# Designing a minibinder against an exposed strand and helix

A strand at a protein's surface poses a chemical problem: its backbone hydrogen-bonding groups are content with water, so a binder must replace that water while accommodating the neighbouring side chains. Here the target was 4-hydroxy-3-methylbut-2-enyl diphosphate reductase from Candidatus Cloacimonadota, and the site combined a strand and a helix bearing both greasy and charged residues. All structures and binding changes came from a model's predictions of each interface, not from measurements.

Target sequence: MQVFLAEHSGFCFGVRRAVKMAMEALNSGGEVCTYGELIHNPQIVQKLEQEGISVCYDIKNLKDKKVVIRSHGIAREDLEILKANGNIIIDATCPYVKRAQELVSSVKELPILIMGDPDHPEVQALLSYGGKQTRIIKPGEKPESQMWETLCIVSQTTQKLSNLQELVAQVLPHTLELRVFNTICNATTQRQEAALQLAKNSDLMIVIGGKHSANTRVLQELCKQVTSSFHIETAAELTPDLLNGAQNIGLAAGASTPENIIVEVYNQIFRIKGEPQSVQQIEEIPVYKEESC

Starting binder, 76 residues: MRGYDEDGNEYVELPLETKDEPTHAELMALVREAFAADPELEATYNEIVIRRRRDEDGYLTQAKVIGKDDDDDDDQ

The two are predicted to dock like this:
């Protein structure tokens, strides 16, 4: 029996990096806190607090400490205050987010449309790097009618490409020079493609994540079109009948599925099959990779 | 068509017809073709620039893909 994990399953690179950096800061000694929640996952934030990494929202109380910057970034002004207060800054801002902030800053003298959710901390942080002509536009919102000599478009890193394409189509006729920056992460498309490729080489797919998670449901729908596929939330849902006779089992997980749940599912498969296989970390699970790309 | 802009950034100019304003779909098809021919460009590009210019020779629209400096990469 073989069990493979699809590429891009579970936590994205940025989330994994941020958690690793926070734990390394804690292990190096001294008091460690995050300014805001490190990632948007209450279970992980609670786990970090149990390990001794507190969350602080009041910037005035952050002096002479190790301060971990959240993966979504923070406002430019707040970073300056944290530095001025004598803190050791551990910048866990996702590299894709950091690049978007740098791009906004580099063209802040020009009109900028930031496409994203105004209530999301990433988008508010991007806005803080802009200038007087920087505005947020919601995905699917039509821009006000006006003409631009030069217009810059920056997107929240998790937005769909189709929303960006529509915005470009709306502004292009009104703009002499349109500058569209490469800030969207295609992790969603990559996750779907990886799951589909693994499904093509599997007798059974186990899709892991919340039953009401839209991205996870899409993975299940794609996999089910190719092979036998079941959507579970936890290892407790696995049964001998569900696994009956499968020899090549693929795992895929949505973007919000914690690593420990994926590990538990992997180990439970072997336990149900009566095979001596167990892993402690997601990195020990064989990852299916398409040859040559 | 590769070149360097005034700031020293490497770019690839997309082949466009000079007389008509291209649609978004046409521009994205050209971008996809450029990325298929040069996967390193897709992995590293910084921006797509579309300029609408008029002159007596019929040049209406210029589009190019501008790469970024690899030396400043964070962990990937």
């Amino acid at each position: 029996m073989q069990v493979f994990l699809a590429e891009h399953s579970g936590f994205c690179f940025g989330v994994r990096r941020a958690v690793k950096m926070a734990m390394e800061a804690l292990n190096s000694g001294g008091e460690v806190c995050t300014y805001g929640e490190l990632i948007h996952n209450p279970q992980i934030v609670q786990k970090l607090e149990q390990e001794g990494i507190s969350v602080c929202y009041d910037i005035k109380n952050l002096k002479d400490k190790k301060v971990v910057i959240r993966s979504h970034g923070i406002a430019r002004e707040d970073l300056e205050i944290l530095k001025a207060n004598g803190n050791i800054i551990i910048d866990a801002t996702c590299p894709y987010v950091k690049r978007a902030q740098e791009l906004v800053s580099s063209v802040k003298e020009l009109p900028i449309l930031i496409m994203g959710d105004p209530d999301h901390p990433e988008v508010q942080a991007l806005l803080s790097y802009g200038g007087k002509q920087t505005r947020i536009i919601k995905p699917g919102e039509k821009p006000e009618s006006q003409m631009w000599e030069t217009l810059c478009i920056v997107s929240q890193t998790t937005q769909k490409l189709s929303n960006l394409q529509e915005l470009v189509a709306q502004v292009l006729p009104h703009t002499l020079e349109l500058r569209v920056f490469n800030t969207i992460c295609n992790a969603t498309t990559q996750r779907q493609e990886a799951a589909l490729q693994l499904a093509k080489n599997s007798d059974l797919m186990i899709v892991i994540g919340g039953k009401h998670s839209a991205n996870t449901r899409v993975l299940q729908e794609l996999c089910k079109q190719v092979t036998s596929s079941f959507h579970i939330e936890t290892a407790a849902e696995l049964t001998p009948d569900l696994l009956n006779g499968a020899q090549n089992i693929g795992l895929a997980a949505g973007a919000s599925t914690p690593e420990n749940i994926i590990v538990e599912v992997y180990n439970q498969i072997f336990r149900i099959k009566g095979e001596p296989q167990s892993v402690q970390q997601i990195e020990e699970i064989p990852v299916y990779k398409e040859e040559s790309c | 068509m590769r070149g360097y802009d005034e700031d020293g950034n490497e770019y690839v100019e997309l082949p466009l017809e000079t007389k008509d304003e291209p649609t978004h779909a046409e521009l994205m098809a050209l971008v996809r073709e450029a990325f298929a021919a040069d996967p390193e460009l897709e992995a590293t590009y910084n921006e797509i620039v579309i300029r609408r210019r008029r002159d007596e020779d019929g040049y209406l629209t210029q589009a190019k893909v501008i790469g970024k400096d690899d030396d400043d990469d964070d962990d990937q």

The binder's third strand initially paired with target residues L176 to N182, while H24 on its first helix touched the target helix. Each mutant altered the current lead, the best binder so far, and its substitutions were discarded unless it became the new lead.

## Mutant 1

The first substitution was E to P at position 17, in the binder's second strand, where glutamate had no steady target contact. It was expected to help, and the mutant became the current lead. Proline made no steady contact either, so the interface did not explain the gain.

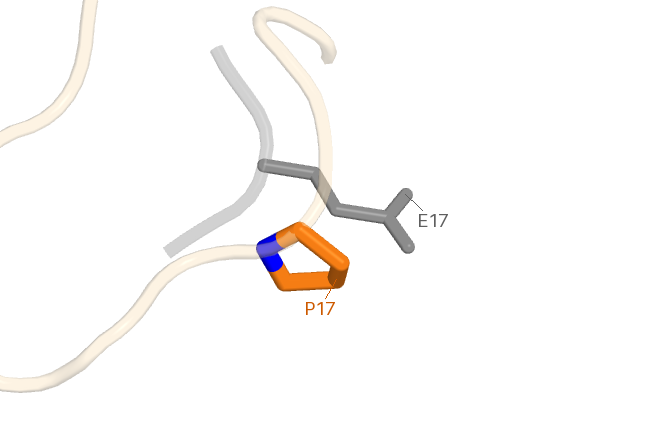
E to P at position 17, with no target residue near enough to draw; close-ups show old side chains gray, new ones orange and target residues blue. Here and below, any dashes link polar atoms that lie close in one sampled model; only those that persist from model to model count as bonds in the text.

## Mutant 2

Three strand residues changed: Y to E at position 45, E to Q at 47 and I to D at 50. Y45 had touched target N182, E47 had formed a salt bridge with R179, and I50 had rested against L172. A much weaker binder was expected. The model could not place it confidently, perhaps because a charge pair vanished and aspartate faced a greasy patch.

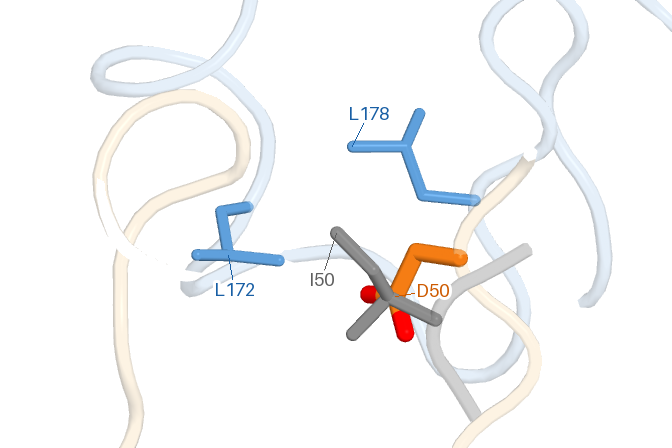
I to D at position 50, overlaid on the lead's pose, near target L172 and L178.

## Mutant 3

This mutant combined L to K at position 27, Y to R at 45 and R to D at 52. L27 had grazed target L172, Y45 had met N182, and R52 had hydrogen-bonded to the backbone of L172, P173, T175 and L176. The combination was expected to hurt badly. No reliable pose emerged; aspartate lacks arginine's reach and side-chain donors, which may have contributed.

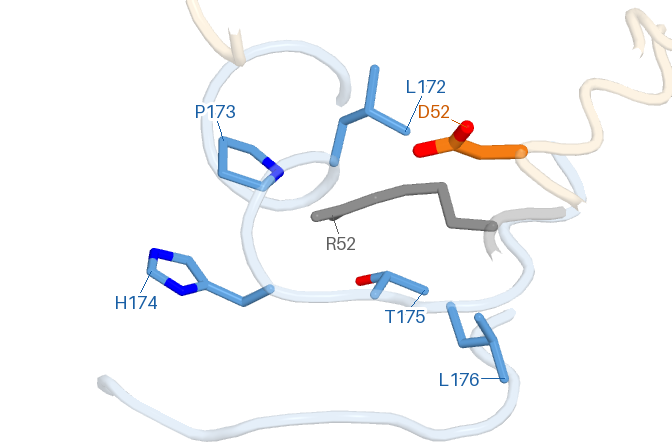
R to D at position 52, beside target L172 to L176.

## Mutant 4

Next came N to D at position 46, E to A at 47 and R to P at 51. The old side chains had engaged target R99, R179 and E177, respectively. Predicted binding fell sharply. Placement became uncertain, plausibly because two salt bridges were removed and proline distorted the pairing strand.

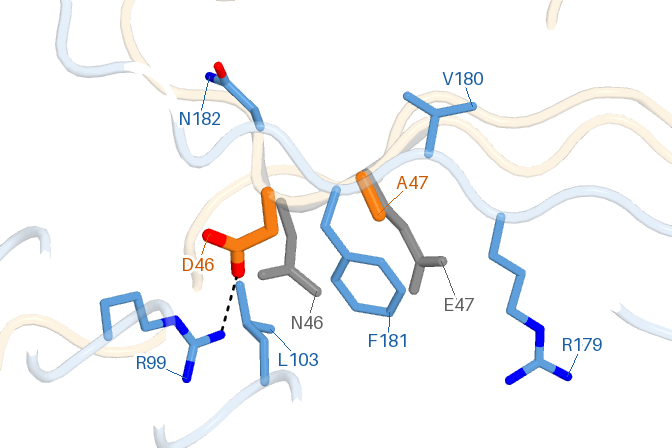
N to D at position 46 and E to A at 47, near target R99, L103 and R179 to N182.

## Mutant 5

L to F at position 27 enlarged a helix residue that had only brushed target L172. This was expected to hurt considerably. The ring found no steady contact, while binder H24 lost target V168 and R52 lost hydrogen bonds to L172 and T175. The extra bulk apparently did not fit this pose.

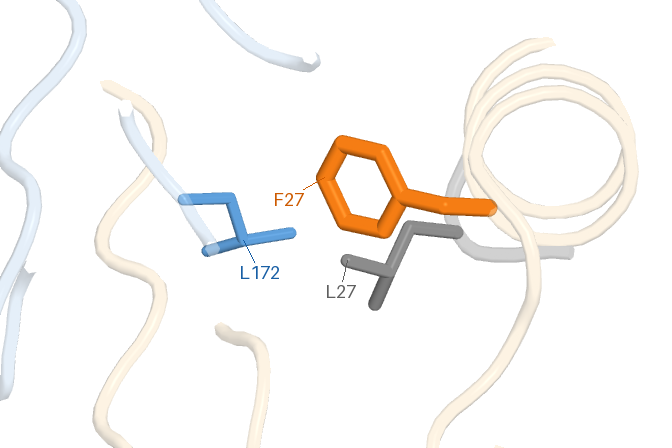
L to F at position 27, beside target L172.

## Mutant 6

The substitutions were H to T at position 24, V to Y at 49 and R to Y at 51. H24 had touched target Q165, V168 and A169, V49 had lain against E177 and R179, and R51 had paired with E177. The mutant was expected to bind far more weakly. Its pose was unresolved, possibly reflecting lost helix packing and the missing salt bridge.

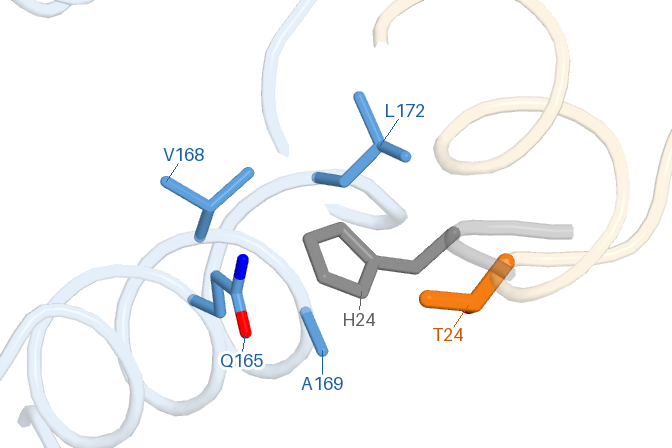
H to T at position 24, overlaid on the lead's pose, near target Q165, V168, A169 and L172.

## Mutant 7

E to M at position 47, I to V at 50 and R to S at 51 replaced the partners of target R179, L172 and E177. Together they were expected to hurt severely. No dependable arrangement was found; losing both salt bridges while shortening a hydrophobic contact was a likely cause.

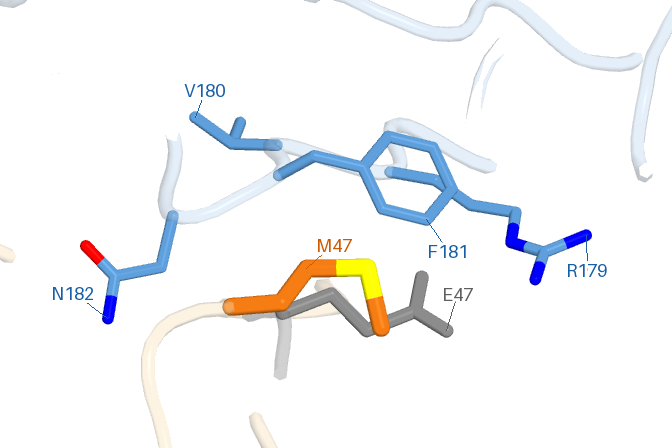
E to M at position 47, overlaid on the lead's pose, near target R179 to N182.

## Mutant 8

E to K at position 21 changed a loop residue without steady contacts, while E to P at 47 and I to T at 50 replaced the partners of target R179 and L172. The expectation was a far weaker binder. It had no convincing pose. Proline may have disrupted the strand, and threonine offered less nonpolar surface.

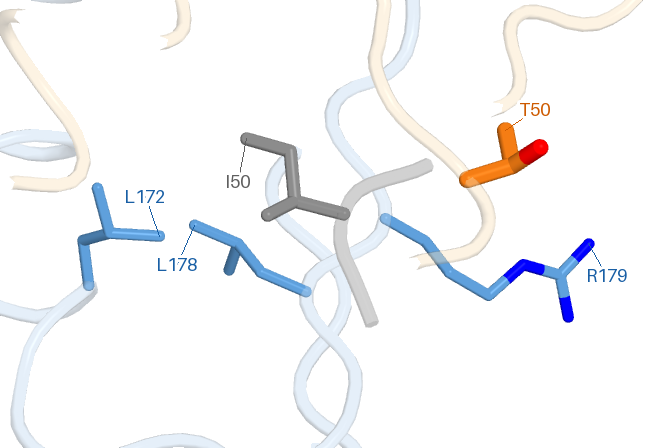
I to T at position 50, overlaid on the lead's pose, near target L172, L178 and R179.

## Mutant 9

This mutant carried E to T at position 21, M to V at 28 and V to A at 49. E21 had lacked steady contacts, M28 had touched target Q165, and V49 had met E177 and R179. The set was expected to hurt greatly. The binder could not be placed with confidence, perhaps because packing shrank on both helix and strand.

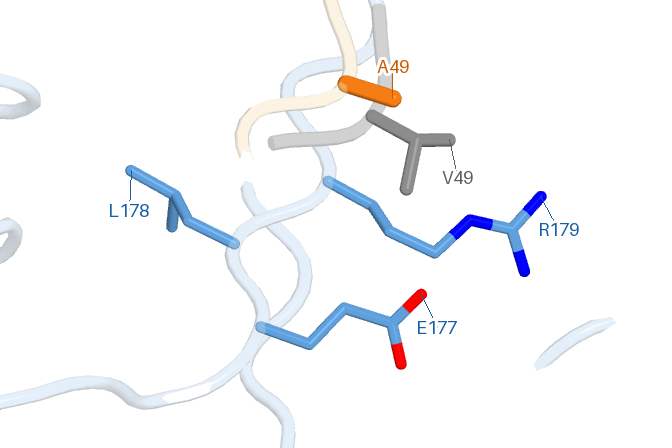
V to A at position 49, beside target E177, L178 and R179.

## Mutant 10

E to R at position 21 accompanied Y to H at 45 and R to V at 51. E21 had no steady partner, Y45 had touched target N182, and R51 had paired with E177. Much weaker binding was expected. The pose was again uncertain, with the lost salt bridge one possible cause.

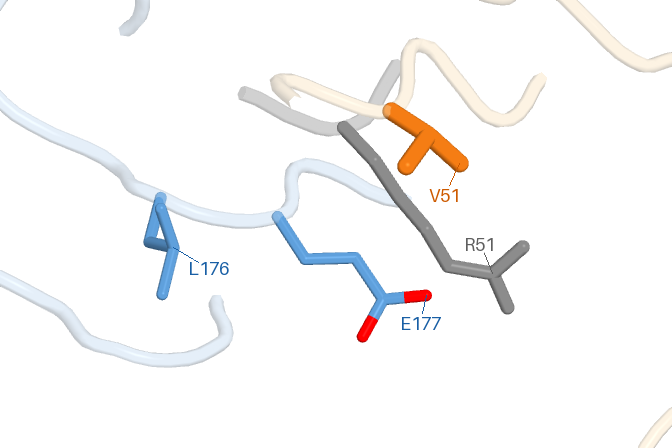
R to V at position 51, beside target L176 and E177.

## Mutant 11

The substitutions were F to L at position 35, T to D at 44 and N to A at 46. Only N46 had made steady contacts, hydrogen-bonding to target R99 and N182. This mutant was expected to be a stronger binder and became the current lead.

The pose shifted. Binder L35 reached target L164, Q165 and N182, L27 settled against L172 and P173, and M28 gained A169. D44 and A46 touched the target only lightly. Broader helix packing probably outweighed the lost hydrogen bonds, though no single substitution could be credited.

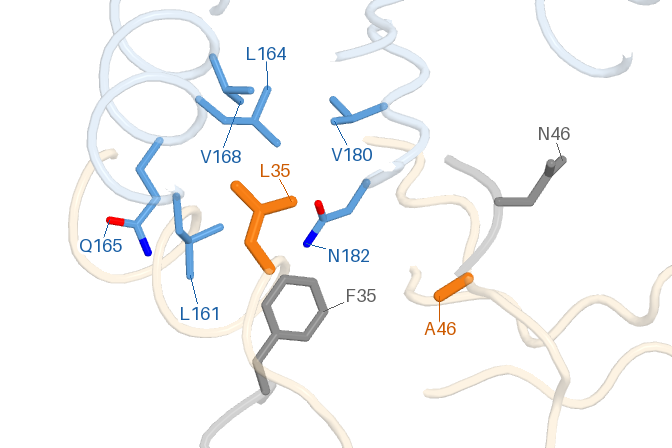
F to L at position 35 and N to A at 46, with the old binder overlaid on the new pose, near target L161, L164, Q165, V168, V180 and N182.

## Mutant 12

V to A at position 49 trimmed a residue that now only skimmed target E177, L178 and R179. It was expected to hurt substantially. Alanine grazed just L178, and binder V31 and L35 lost target A169 and L164. Valine favours strands more than alanine does, so it may have supported the binder's shape.

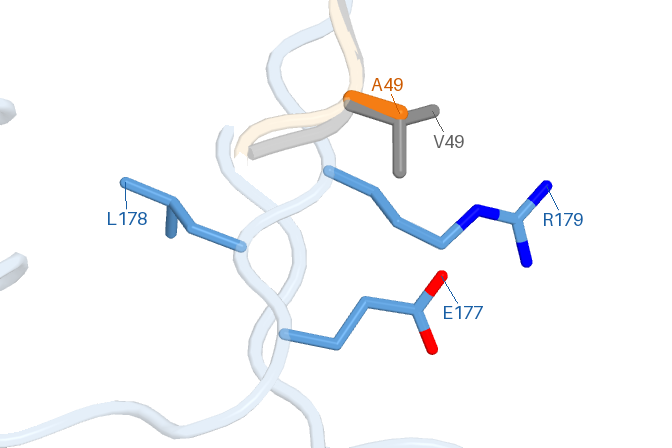
V to A at position 49, beside target E177, L178 and R179.

## Mutant 13

Here the changes were R to T at position 32, I to Q at 48 and I to F at 50. R32 had grazed target Q165, while the isoleucines had paired with the backbone of V180 and L178, with I50 also touching L172. A far weaker binder was expected. No trustworthy pose remained; a polar residue and a bulky ring may have unsettled the strand's packing.

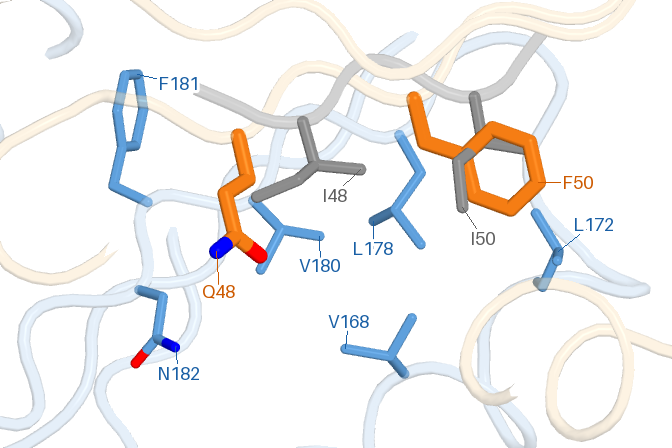
I to Q at position 48 and I to F at 50, overlaid on the lead's pose, near target V168, L172, L178 and V180 to N182.

## Mutant 14

V to A at position 31 joined Y to I at 45 and I to V at 48. V31 had touched target Q165, V168 and A169, Y45 had met R99 and L103, and I48 had paired with V180. These were expected to hurt markedly. Positions 45 and 48 kept their partners, but A31 lost target A169 and binder R52 lost P173. Despite new contacts elsewhere, the smaller side chains probably packed less snugly.

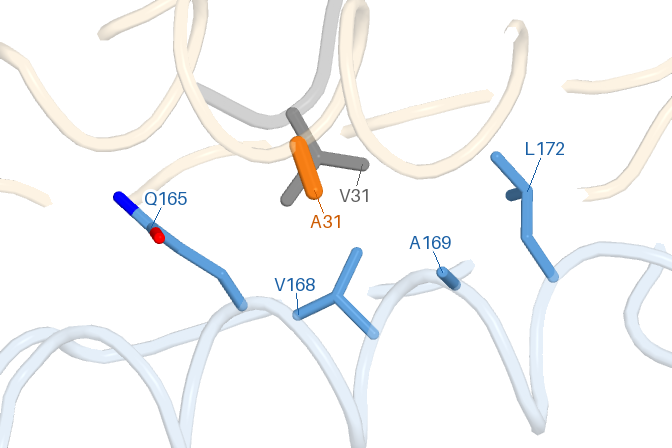
V to A at position 31, near target Q165, V168, A169 and L172.

## Mutant 15

This mutant combined L to F at position 27, L to F at 35 and D to N at 71. L27 had touched target L172 and P173, L35 had met L164, Q165 and N182, and D71 had no steady partner. The combination was expected to help, making it the current lead.

F27 added target A169, F35 added L161 and V168, and binder D38 hydrogen-bonded to N182; N71 made no steady contact. Unlike in mutant 5, F27 found partners, suggesting that the shifted pose had made room for it.

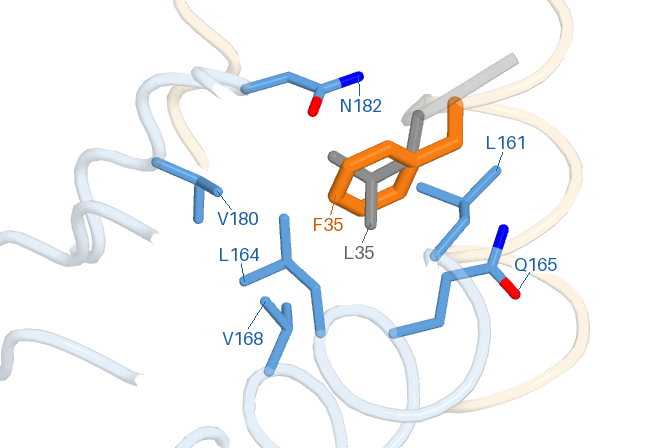
L to F at position 35, near target L161, L164, Q165, V168, V180 and N182.

## Mutant 16

V to I at position 12 came with F to L at 27 and A to N at 46. V12 had lacked steady contacts, F27 had covered target A169, L172 and P173, and A46 had brushed V180 to N182. The result was expected to bind much more weakly. L27 lost A169, N46 regained no hydrogen bonds, and binder D38, V49 and R52 each lost a contact. Removing the ring may have loosened the fit, though that change was not isolated.

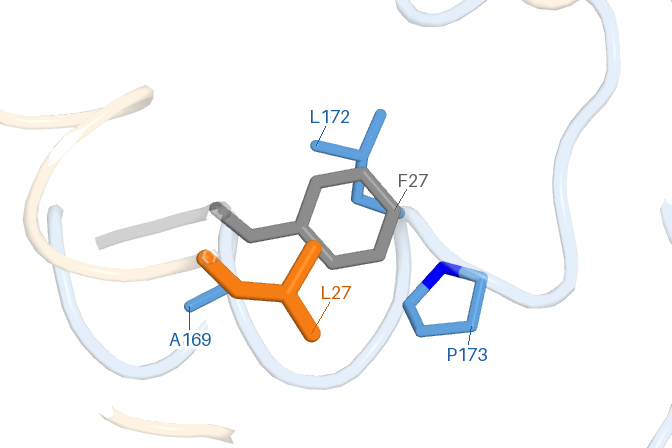
F to L at position 27, near target A169, L172 and P173.

## Mutant 17

The substitutions were M to L at position 28, E to L at 47 and I to Y at 50. M28 had touched target Q165, E166 and A169, E47 had paired with R179, and I50 had met L172 and L178. They were expected to hurt heavily. The pose moved: Y50 paired with target L176 instead of L178, L47 met E177, and both phenylalanines lost contacts. The strand had apparently slipped out of register, and new contacts elsewhere did not compensate.

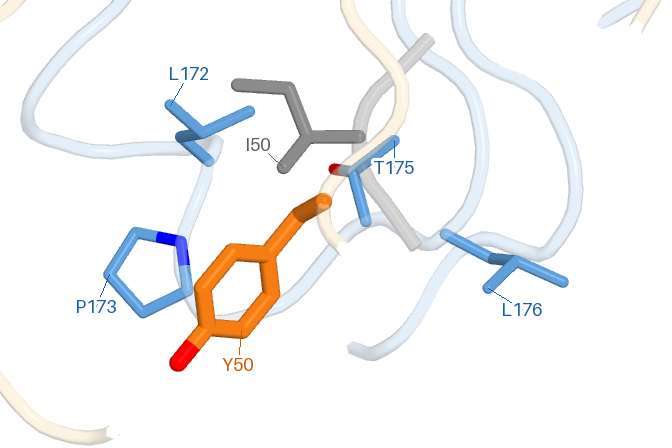
I to Y at position 50, with the old binder overlaid on the new pose, near target L172, P173, T175 and L176.

## The best design

Mutant 15 was best overall, with a confidently modelled interface, and was expected to be a far stronger binder than the start. It retained P17, F27, D44, A46 and N71, with position 35 restored to phenylalanine.

Final sequence: MRGYDEDGNEYVELPLPTKDEPTHAEFMALVREAFAADPELEADYAEIVIRRRRDEDGYLTQAKVIGKDDNDDDDQ

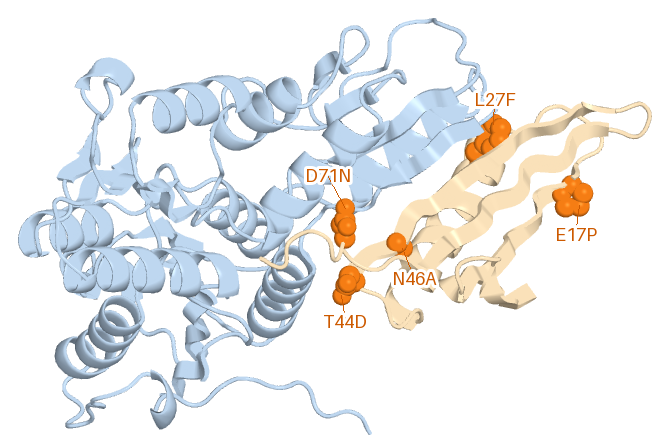
The final complex, with the target pale blue, the binder pale orange and side chains differing from the start as orange spheres.

## What this target wants

The predictions favoured a binder strand whose I48, I50 and R52 paired with the backbone of target V180, L178 and L176. Along it, they favoured an acid at 47 for target R179, valine at 49, isoleucine at 50 against L172, a base at 51 for E177, and arginine at 52 to hydrogen-bond with the target backbone around P173.

On the binder helix, they favoured hydrophobic F27, M28, V31 and F35 covering the target surface from L161 to P173, although the ring at 27 fitted only after the pose shifted. At the margins, binder H24 and D38 hydrogen-bonded to target E166 and N182, Y45 lay against R99 and L103, and D70 paired with R99.

The predictions argued against alanine at 49, prolines in the pairing strand, removing either strand salt bridge, and replacing I50. Apart from the first, those warnings came from combined substitutions, so individual blame remained uncertain.